Scientist: This site on a bacterial BadM/Rrf2 family transcriptional regulator mixes hydrophobic side chains with acids and lysines, so a binder has to cover greasy surface while accommodating the charges beside it. Our design is a two-helix minibinder of 64 residues.

The target is: MRITQEGDYALRVVLYLYRYGMGKRIEAKAISSHENVPQRFLLKLLRKLAAAGIIESYKGYGGGYAITRPPETVSILDVLEAIEGPVIINKCLGDESACNAGRAKTCQMHKALESVQNKLIKELSAINFKKLLNQNFK

The starting binder is: PPLDPEEKRLLREAMRLLDEALRLAEESGGGEAEYRAYALLRRALDTVYRAIARFRRRMREANQ

This is the structural model for those sequences.
Amino acid sequence: MRITQEGDYALRVVLYLYRYGMGKRIEAKAISSHENVPQRFLLKLLRKLAAAGIIESYKGYGGGYAITRPPETVSILDVLEAIEGPVIINKCLGDESACNAGRAKTCQMHKALESVQNKLIKELSAINFKKLLNQNFK
Amino acid sequence: PPLDPEEKRLLREAMRLLDEALRLAEESGGGEAEYRAYALLRRALDTVYRAIARFRRRMREANQ
């Protein structure tokens, strides 16, 4: 997994939807204006977030997008995986690696990457939007 | 194949960044502390990719 500009924008969009209000519907055009995200790019993010069940899409008059899940049930990992796909660092070694295919069990890089991947997944999943939205400070 | 010294250094730095991010996330510092923890996780991942890139170059050269 790579954390790209898309992932960062998706986190900002989810934060904005929580601040706007759980269950409150807002049009993509308004989100685009407020978060300064180009609307074409934003629609791509909203589609992925909806497909992953993080937000809801509503058609027709009074439609738009809303987030209805409690913020403690949505992690940074959930959003990043919806946008970038699953965390699989070991695939970054490629097929040309000496440790790929039949040698993965003895490769020191592969073993180190398994450790990093496990810790990264744990830490990303521990950061949820309730924690990110904690307004009792500052 | 064994890791070279620079690959080991990069992976240790990545693990250090992950440990610091966990510590920040466990502190009651509010959303700012959690966002800073996320920034450290991003840096750790970038550091890991640098180690992977170096390793892949060495393996290609060894196969030449």

Colleague: Every structure and every effect on binding here is a computed prediction, not a measurement. The binder's first helix lies along the target helix carrying M109, V116, K119 and E123, while its second also reaches target I3, D8 and I89. Each variant is compared with the parent, meaning the best design so far.

Scientist: Binder E34, in the second helix, rests against target K131. Is E34->N a predicted upgrade for binding?

Colleague: Yes, it's an upgrade, and it becomes the parent. N34 lies against target I127, and binder L18 gains contact with target V116. Removing an acid near a lysine isn't an obvious benefit, but the shorter, neutral side chain may fit better beside the isoleucine.

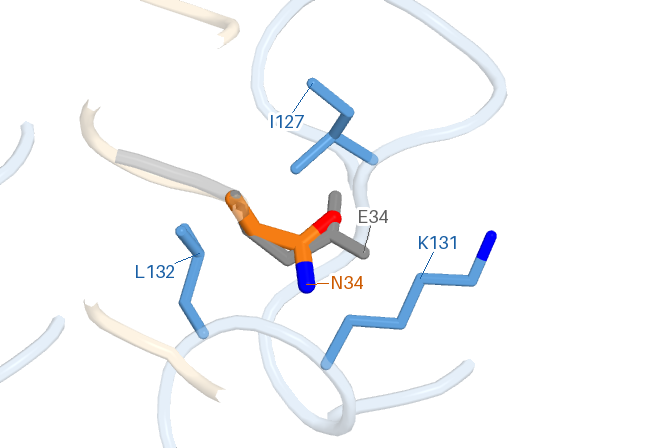
E34->N beside target I127, K131 and L132, with the old side chain gray, the new one orange and target residues blue. Here and below, any dashes link polar atoms that lie close in one sampled model; the description keeps to bonds found in a majority of the models.

Scientist: Binder G31, early in the second helix, shares a backbone hydrogen bond with target N134. Is G31->Y predicted to bind more strongly?

Colleague: No, it appears to bind more weakly. The tyrosine keeps that bond and adds contact with target L132, so the contacts don't explain the loss. Perhaps the backbone needs glycine's flexibility here.

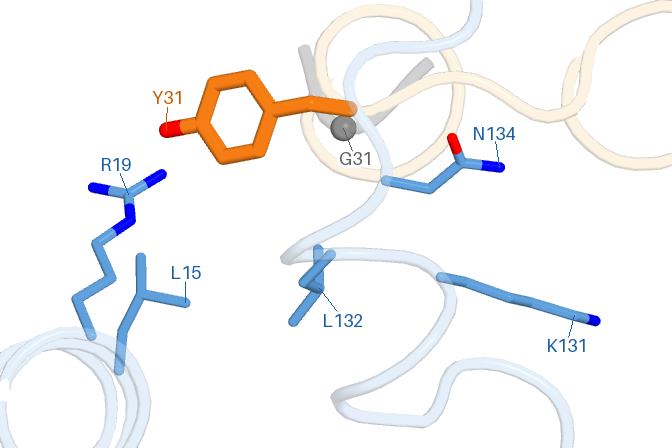
G31->Y near target K131, L132 and N134.

Scientist: In the binder's loops, P2 grazes target Q108 and G29 grazes target N136, while V48 in the second helix meets target V116. Is P2->Q + G29->E + V48->W a predicted gain, loss or neutral change?

Colleague: A large loss, with no reliable placement of the binder. Tryptophan may be too bulky for the space beside target V116, although the loop replacements could share the blame.

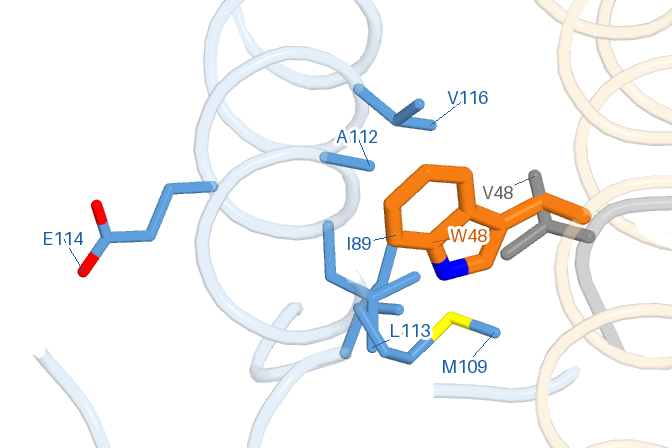
V48->W laid onto the parent's pose, among target I89, A112, L113 and V116.

Scientist: Binder L22, in the first helix, touches target E123 and makes a backbone hydrogen bond to it. Loop residue G30 skims target K131, N134 and N136. Is L22->E + G30->S expected to bind less well than the parent?

Colleague: No, about as well, so the parent stays. E22 forms salt bridges with target K119 and K122 but also sits close to the target's acidic E123. Attraction and repulsion may roughly cancel.

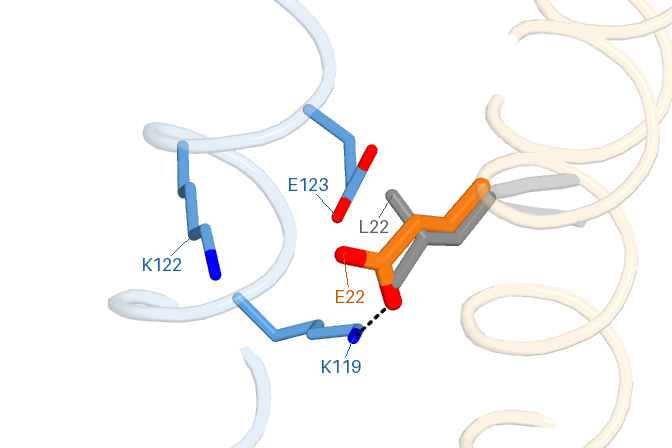
L22->E beside target K119, K122 and E123.

Scientist: Binder A21, also in the first helix, only just reaches target E123. If we make A21->H, do we lose predicted affinity?

Colleague: Yes, it falls. The histidine hydrogen-bonds to E123, but binder L22 loses its own bond there, and binder L18 comes away from target V116 and L120. The new polar contact probably fails to repay the disturbed hydrophobic packing.

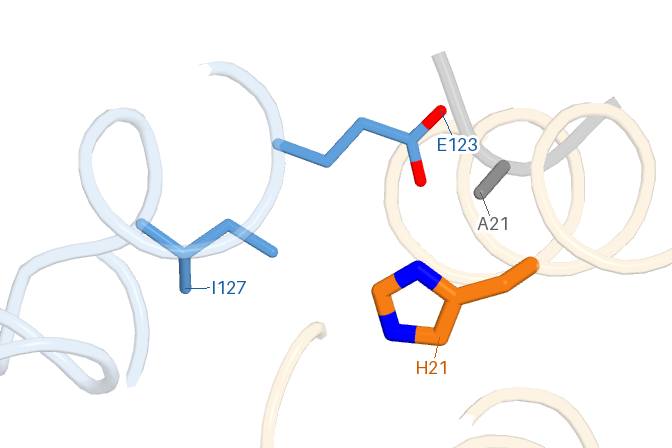
A21->H near target E123 and I127.

Scientist: Binder A51, in the second helix, brushes target M109. Predict the direction in which A51->K shifts affinity.

Colleague: Downward; predicted affinity drops steeply, and no dependable bound arrangement emerges. A long, charged side chain probably cannot be accommodated beside this hydrophobic part of the target.

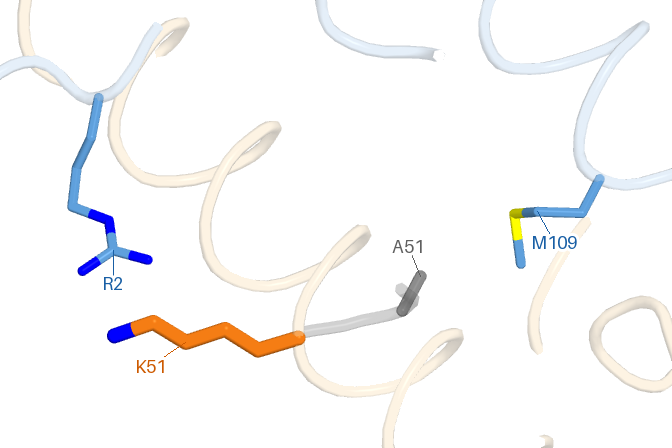
A51->K laid onto the parent's pose, near target R2 and M109.

Scientist: In the binder's second helix, A37 grazes target I127, while Y38 nestles among target I3, L11, I76 and L124 and hydrogen-bonds to D8. Is A37->V + Y38->L an upgrade in the predictions?

Colleague: No, it's a downgrade. L38 keeps only target L11, V37 has no steady partner, and binder G31 loses its bond to target N134. Leucine lacks tyrosine's reach and hydroxyl, which plausibly accounts for the loss, though the valine's effect isn't separated out.

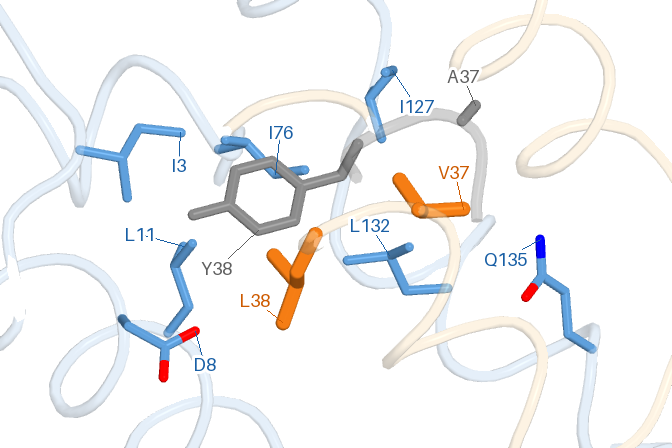
A37->V + Y38->L with target I3, D8, L11, I76 and I127.

Scientist: A turn before that same tyrosine, binder Y35 lightly touches target D8 and L132. Is Y35->F + Y38->M predicted to bind more strongly?

Colleague: No, it appears to bind far more weakly. F35 lies against target D8 and R12, and M38 against target I3, D8 and L80, but neither hydrogen-bonds to the acid. Binder L41 also leaves target L120. Covering a carboxylate without offering it a polar partner is a likely cost.

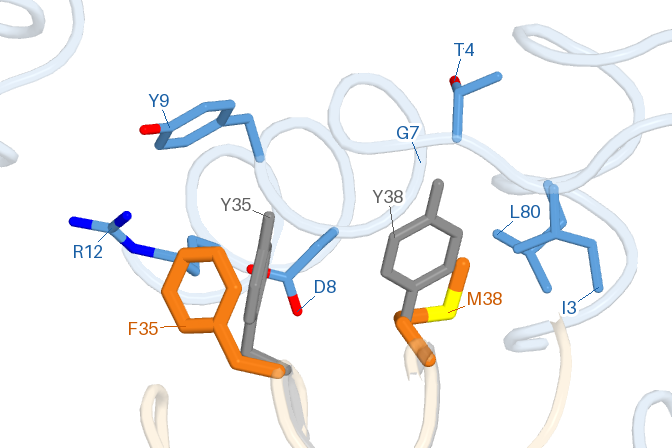
Y35->F + Y38->M near target I3, D8, R12 and L80, with the parent laid onto the new pose.

Scientist: Binder L18, in the first helix, covers target V116, K119 and L120. In the second, D46 has no steady partner and A51 brushes target M109. How would you label L18->P + D46->I + A51->G: gain, loss or neutral?

Colleague: Neutral, by prediction, and it isn't carried forward. P18 keeps only target K119, I46 reaches target I3, and G51 still brushes M109. Binder R42 gains a salt bridge with target E84 and a hydrogen bond to the backbone of target T4. Proline and glycine usually destabilize helices, so these gains may be masking a cost.

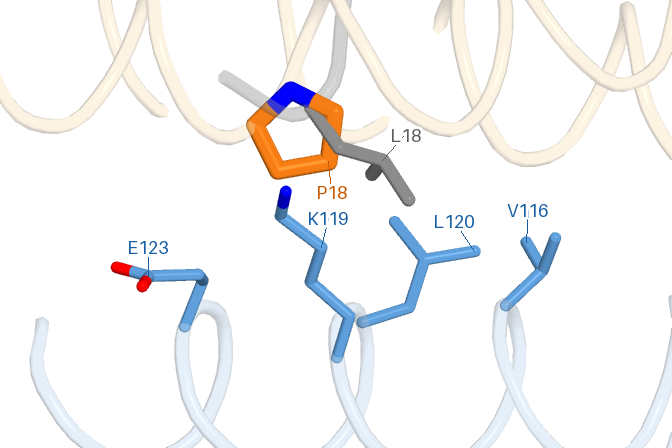
L18->P opposite target V116, K119 and L120.

Scientist: Binder A21 still grazes target E123, and R56, late in the second helix, forms a salt bridge with target E96. Is A21->E + R56->E expected to bind less well?

Colleague: Yes, much less well. E21 puts negative charge beside target E123, and E56 finds no lasting contact. Binder E7 and L18 also lose hold of target M109 and V116, respectively. Both replacements put acids near target acids, so repulsion is plausible at either site.

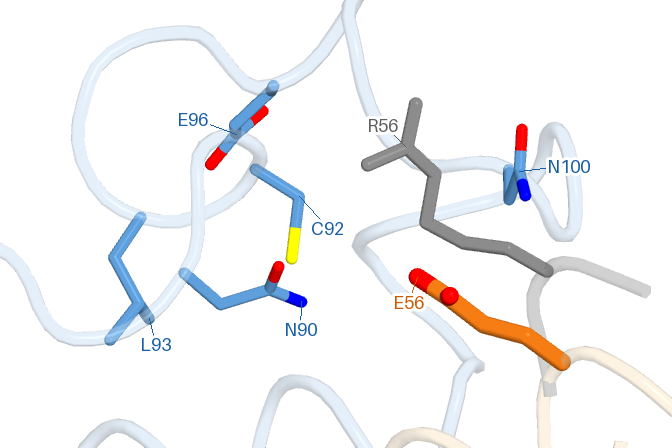
R56->E near target C92, L93 and E96.

Scientist: Binder L18 sits on target V116, K119 and L120, and G30 skims target K131, N134 and N136. If we make L18->M + G30->S, do we lose affinity?

Colleague: No, we're predicted to gain it, and both replacements join N34 in the parent. Each new residue keeps its predecessor's partners, so the contacts leave the gain unexplained. Flexible methionine may mold better to that patch, or serine may steady the loop.

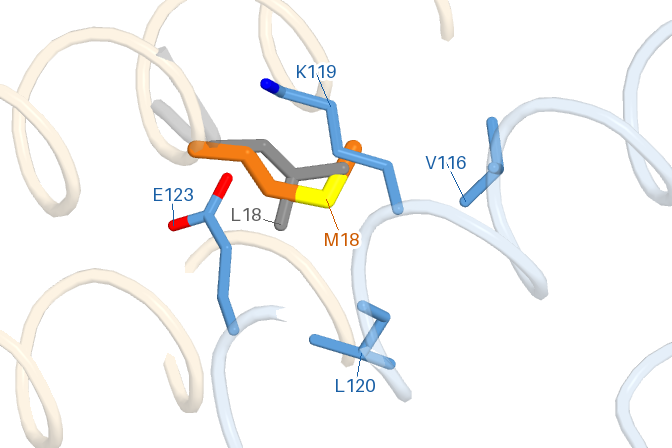
L18->M against target V116, K119 and L120.

Scientist: At the binder's tip, P1 touches target C107 and shares a backbone hydrogen bond with target Q108. In the connecting loop, G29 makes a backbone hydrogen bond to target N134. Which way does P1->T + G29->A shift predicted affinity?

Colleague: Neither way, so the parent stands. Both hydrogen bonds survive, T1 loses the contact with C107, and binder L45 picks up target R2. These positions may tolerate change because they bond through the backbone.

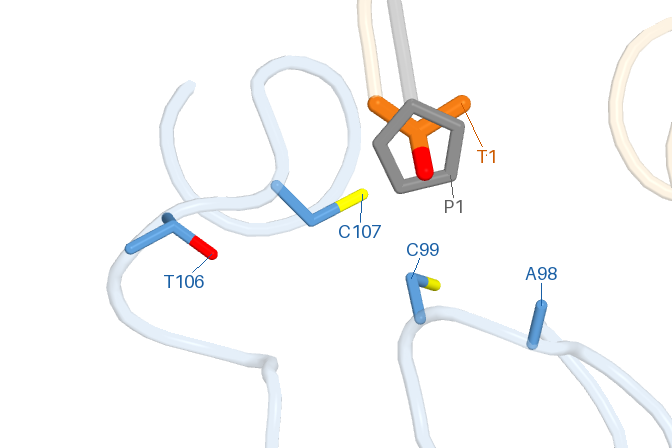
P1->T near target T106 and C107.

Scientist: Binder M18 covers target V116, K119 and L120, and binder G31 bonds to the backbone of target N134. In the second helix, R42 touches target I3 and forms a salt bridge with target D8. Is M18->Y + G31->L + R42->S an upgrade?

Colleague: No, it's a severe predicted downgrade, and the binder's position becomes uncertain. Crowding at 18, lost flexibility at 31 and the missing positive charge at 42 could each contribute.

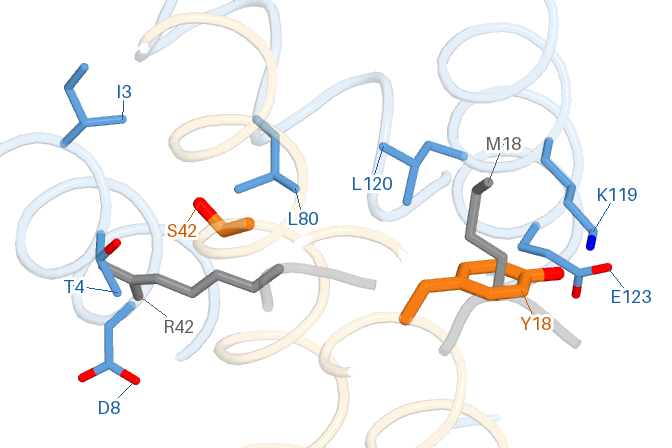
M18->Y + R42->S with target I3, D8, K119 and L120.

Scientist: With binder M18 on its usual patch, N34 now contacts both I127 and K131 of the target. Is M18->L + N34->Y predicted to bind more strongly?

Colleague: No, more weakly, although both positions keep their partners. That fits a preference for methionine over leucine at 18, but tyrosine might also be too large at 34. This variant can't distinguish the two.

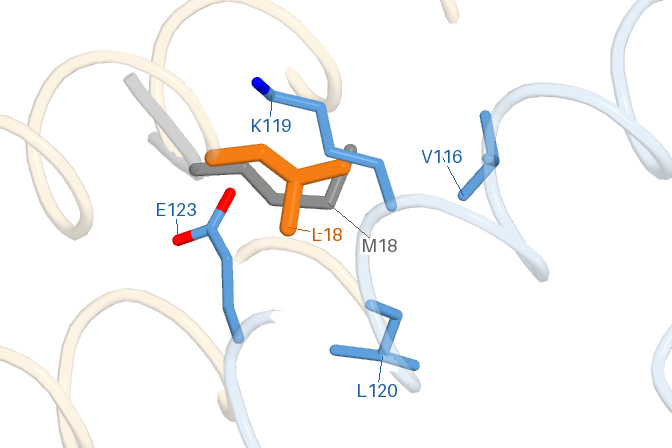
M18->L beside target V116, K119 and L120.

Scientist: In the binder's opening loop, L3 rests on target Q108 and M109. In its second helix, L45 meets target I3, I89 and L120, and R56 now touches target L93 and bonds to its backbone. Gain, loss or neutral for L3->Y + L45->F + R56->N?

Colleague: The prediction is neutral, and the parent is unchanged. Y3 adds target A112, F45 adds target M1, V87 and L124, and N56 bonds to the backbone of target C92 instead. There seems to be room for aromatic rings, though any benefit may be offset by giving up the arginine.

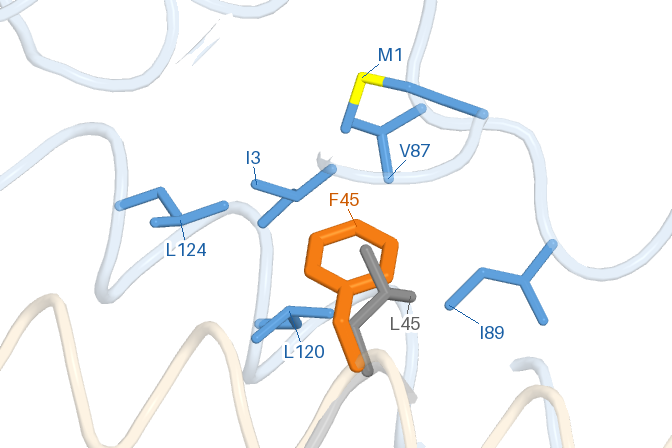
L45->F among target M1, I3, V87, I89, L120 and L124.

Scientist: Binder L3 and L45 have those same parent contacts, and A37 grazes target I127. Is L3->Q + A37->Y + L45->K expected to bind less well?

Colleague: Yes, far less well, and the binder shifts. Q3 merely skims target K105 and T106, while Y37 bonds to target E123 and touches I127. K45 forms a salt bridge with target E84, but lies among target L80, L120 and L124. Putting a charge among leucines is probably costly, as may be losing the hydrophobic contact at binder position 3.

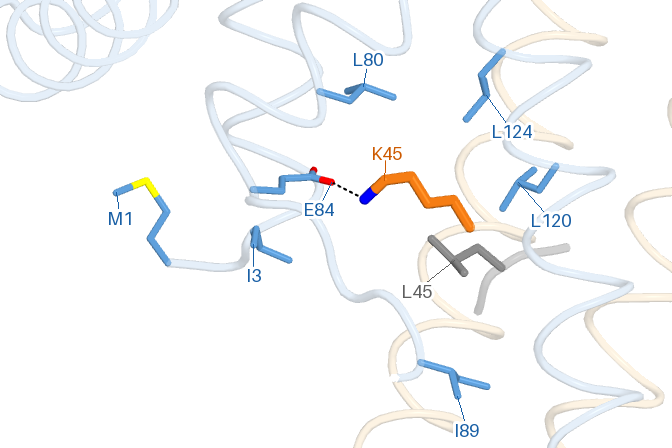
L45->K with target L80, E84, L120 and L124.

Scientist: In this parent, binder L22 makes only glancing contact with target K119 and E123. If we make L22->E alone, do we lose affinity?

Colleague: No, predicted affinity is kept, but the parent stays. E22 pairs with target K119 while pressing against target E123, again suggesting that a neighboring like charge cancels the benefit of a salt bridge.

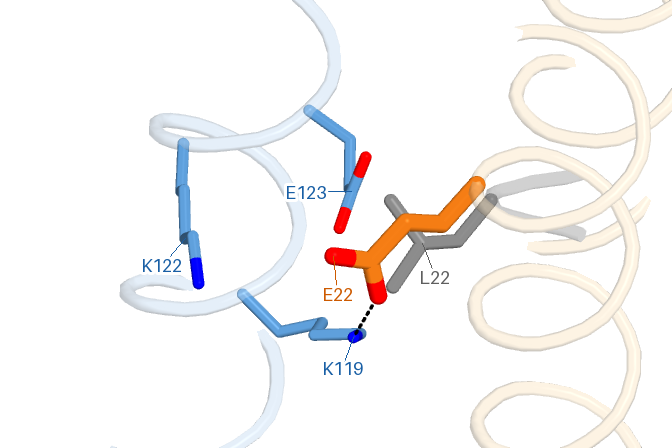
L22->E facing target K119, K122 and E123.

Scientist: Beyond that lightly engaged L22, neither binder A25 in the first helix nor S28 in the loop has a steady target partner. Predict the direction in which L22->E + A25->I + S28->G shifts affinity.

Colleague: Upward; affinity is expected to rise, and this becomes the parent. I25 lies across target E123, A126 and I127, G28 grazes target N134, and E22 pairs with target K119 and K122, still close to E123. Binder N34 gives up target I127, and binder Y49 and I52 leave target C92. Since E22 alone is neutral, isoleucine filling unused surface is an attractive explanation, though glycine or the combination may matter.

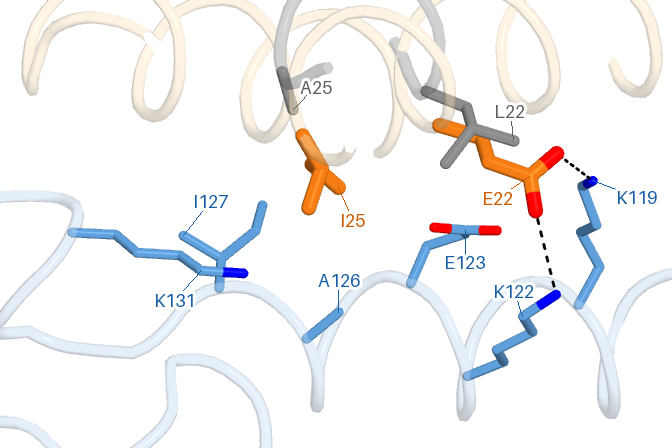
L22->E + A25->I along target K119, K122, E123, A126 and I127.

Scientist: Which design comes out best overall?

Colleague: That one, carrying L18->M + L22->E + A25->I + S28->G + G30->S + E34->N. It is predicted to bind far better than the start, with a confidently modelled interface.

Its sequence is: PPLDPEEKRLLREAMRLMDEAERLIEEGGSGEANYRAYALLRRALDTVYRAIARFRRRMREANQ

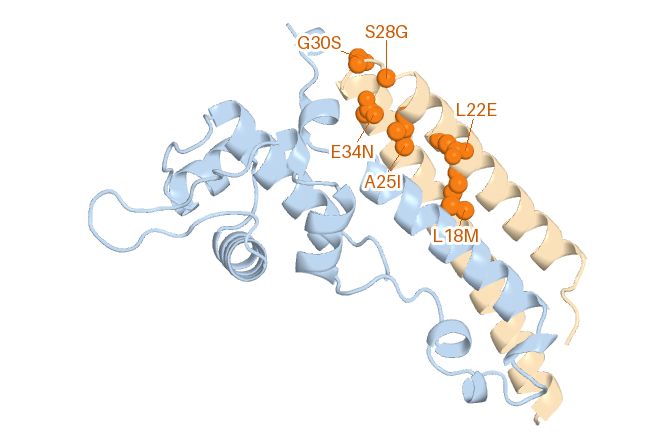
The whole final complex, with the target pale blue, the binder pale orange and side chains that differ from the start as orange spheres.

Scientist: So what does this target want from a binder?

Colleague: The predictions favor a continuous hydrophobic face. Binder L3, L11 and F55 cover target M109, binder M15, M18 and V48 cover target V116, and binder L41 and L45 cover target L120, with binder I25 extending the face toward target A126 and I127. They also favor polar partners for the target's charges: binder Y38, which combines ring packing with a hydroxyl, and R42 both engage target D8, while binder D19 pairs with target K119. At binder position 34, asparagine is preferred to glutamate.

They favor keeping binder positions 21, 31 and 51 small. Variants with several replacements also caution, less directly, against great bulk at 48, a charge at 45, losing the tyrosine at 38, and acids at 21 and 56. An added salt bridge or hydrogen bond is no guarantee of better predicted binding when it brings like charges together or disturbs the packing around it.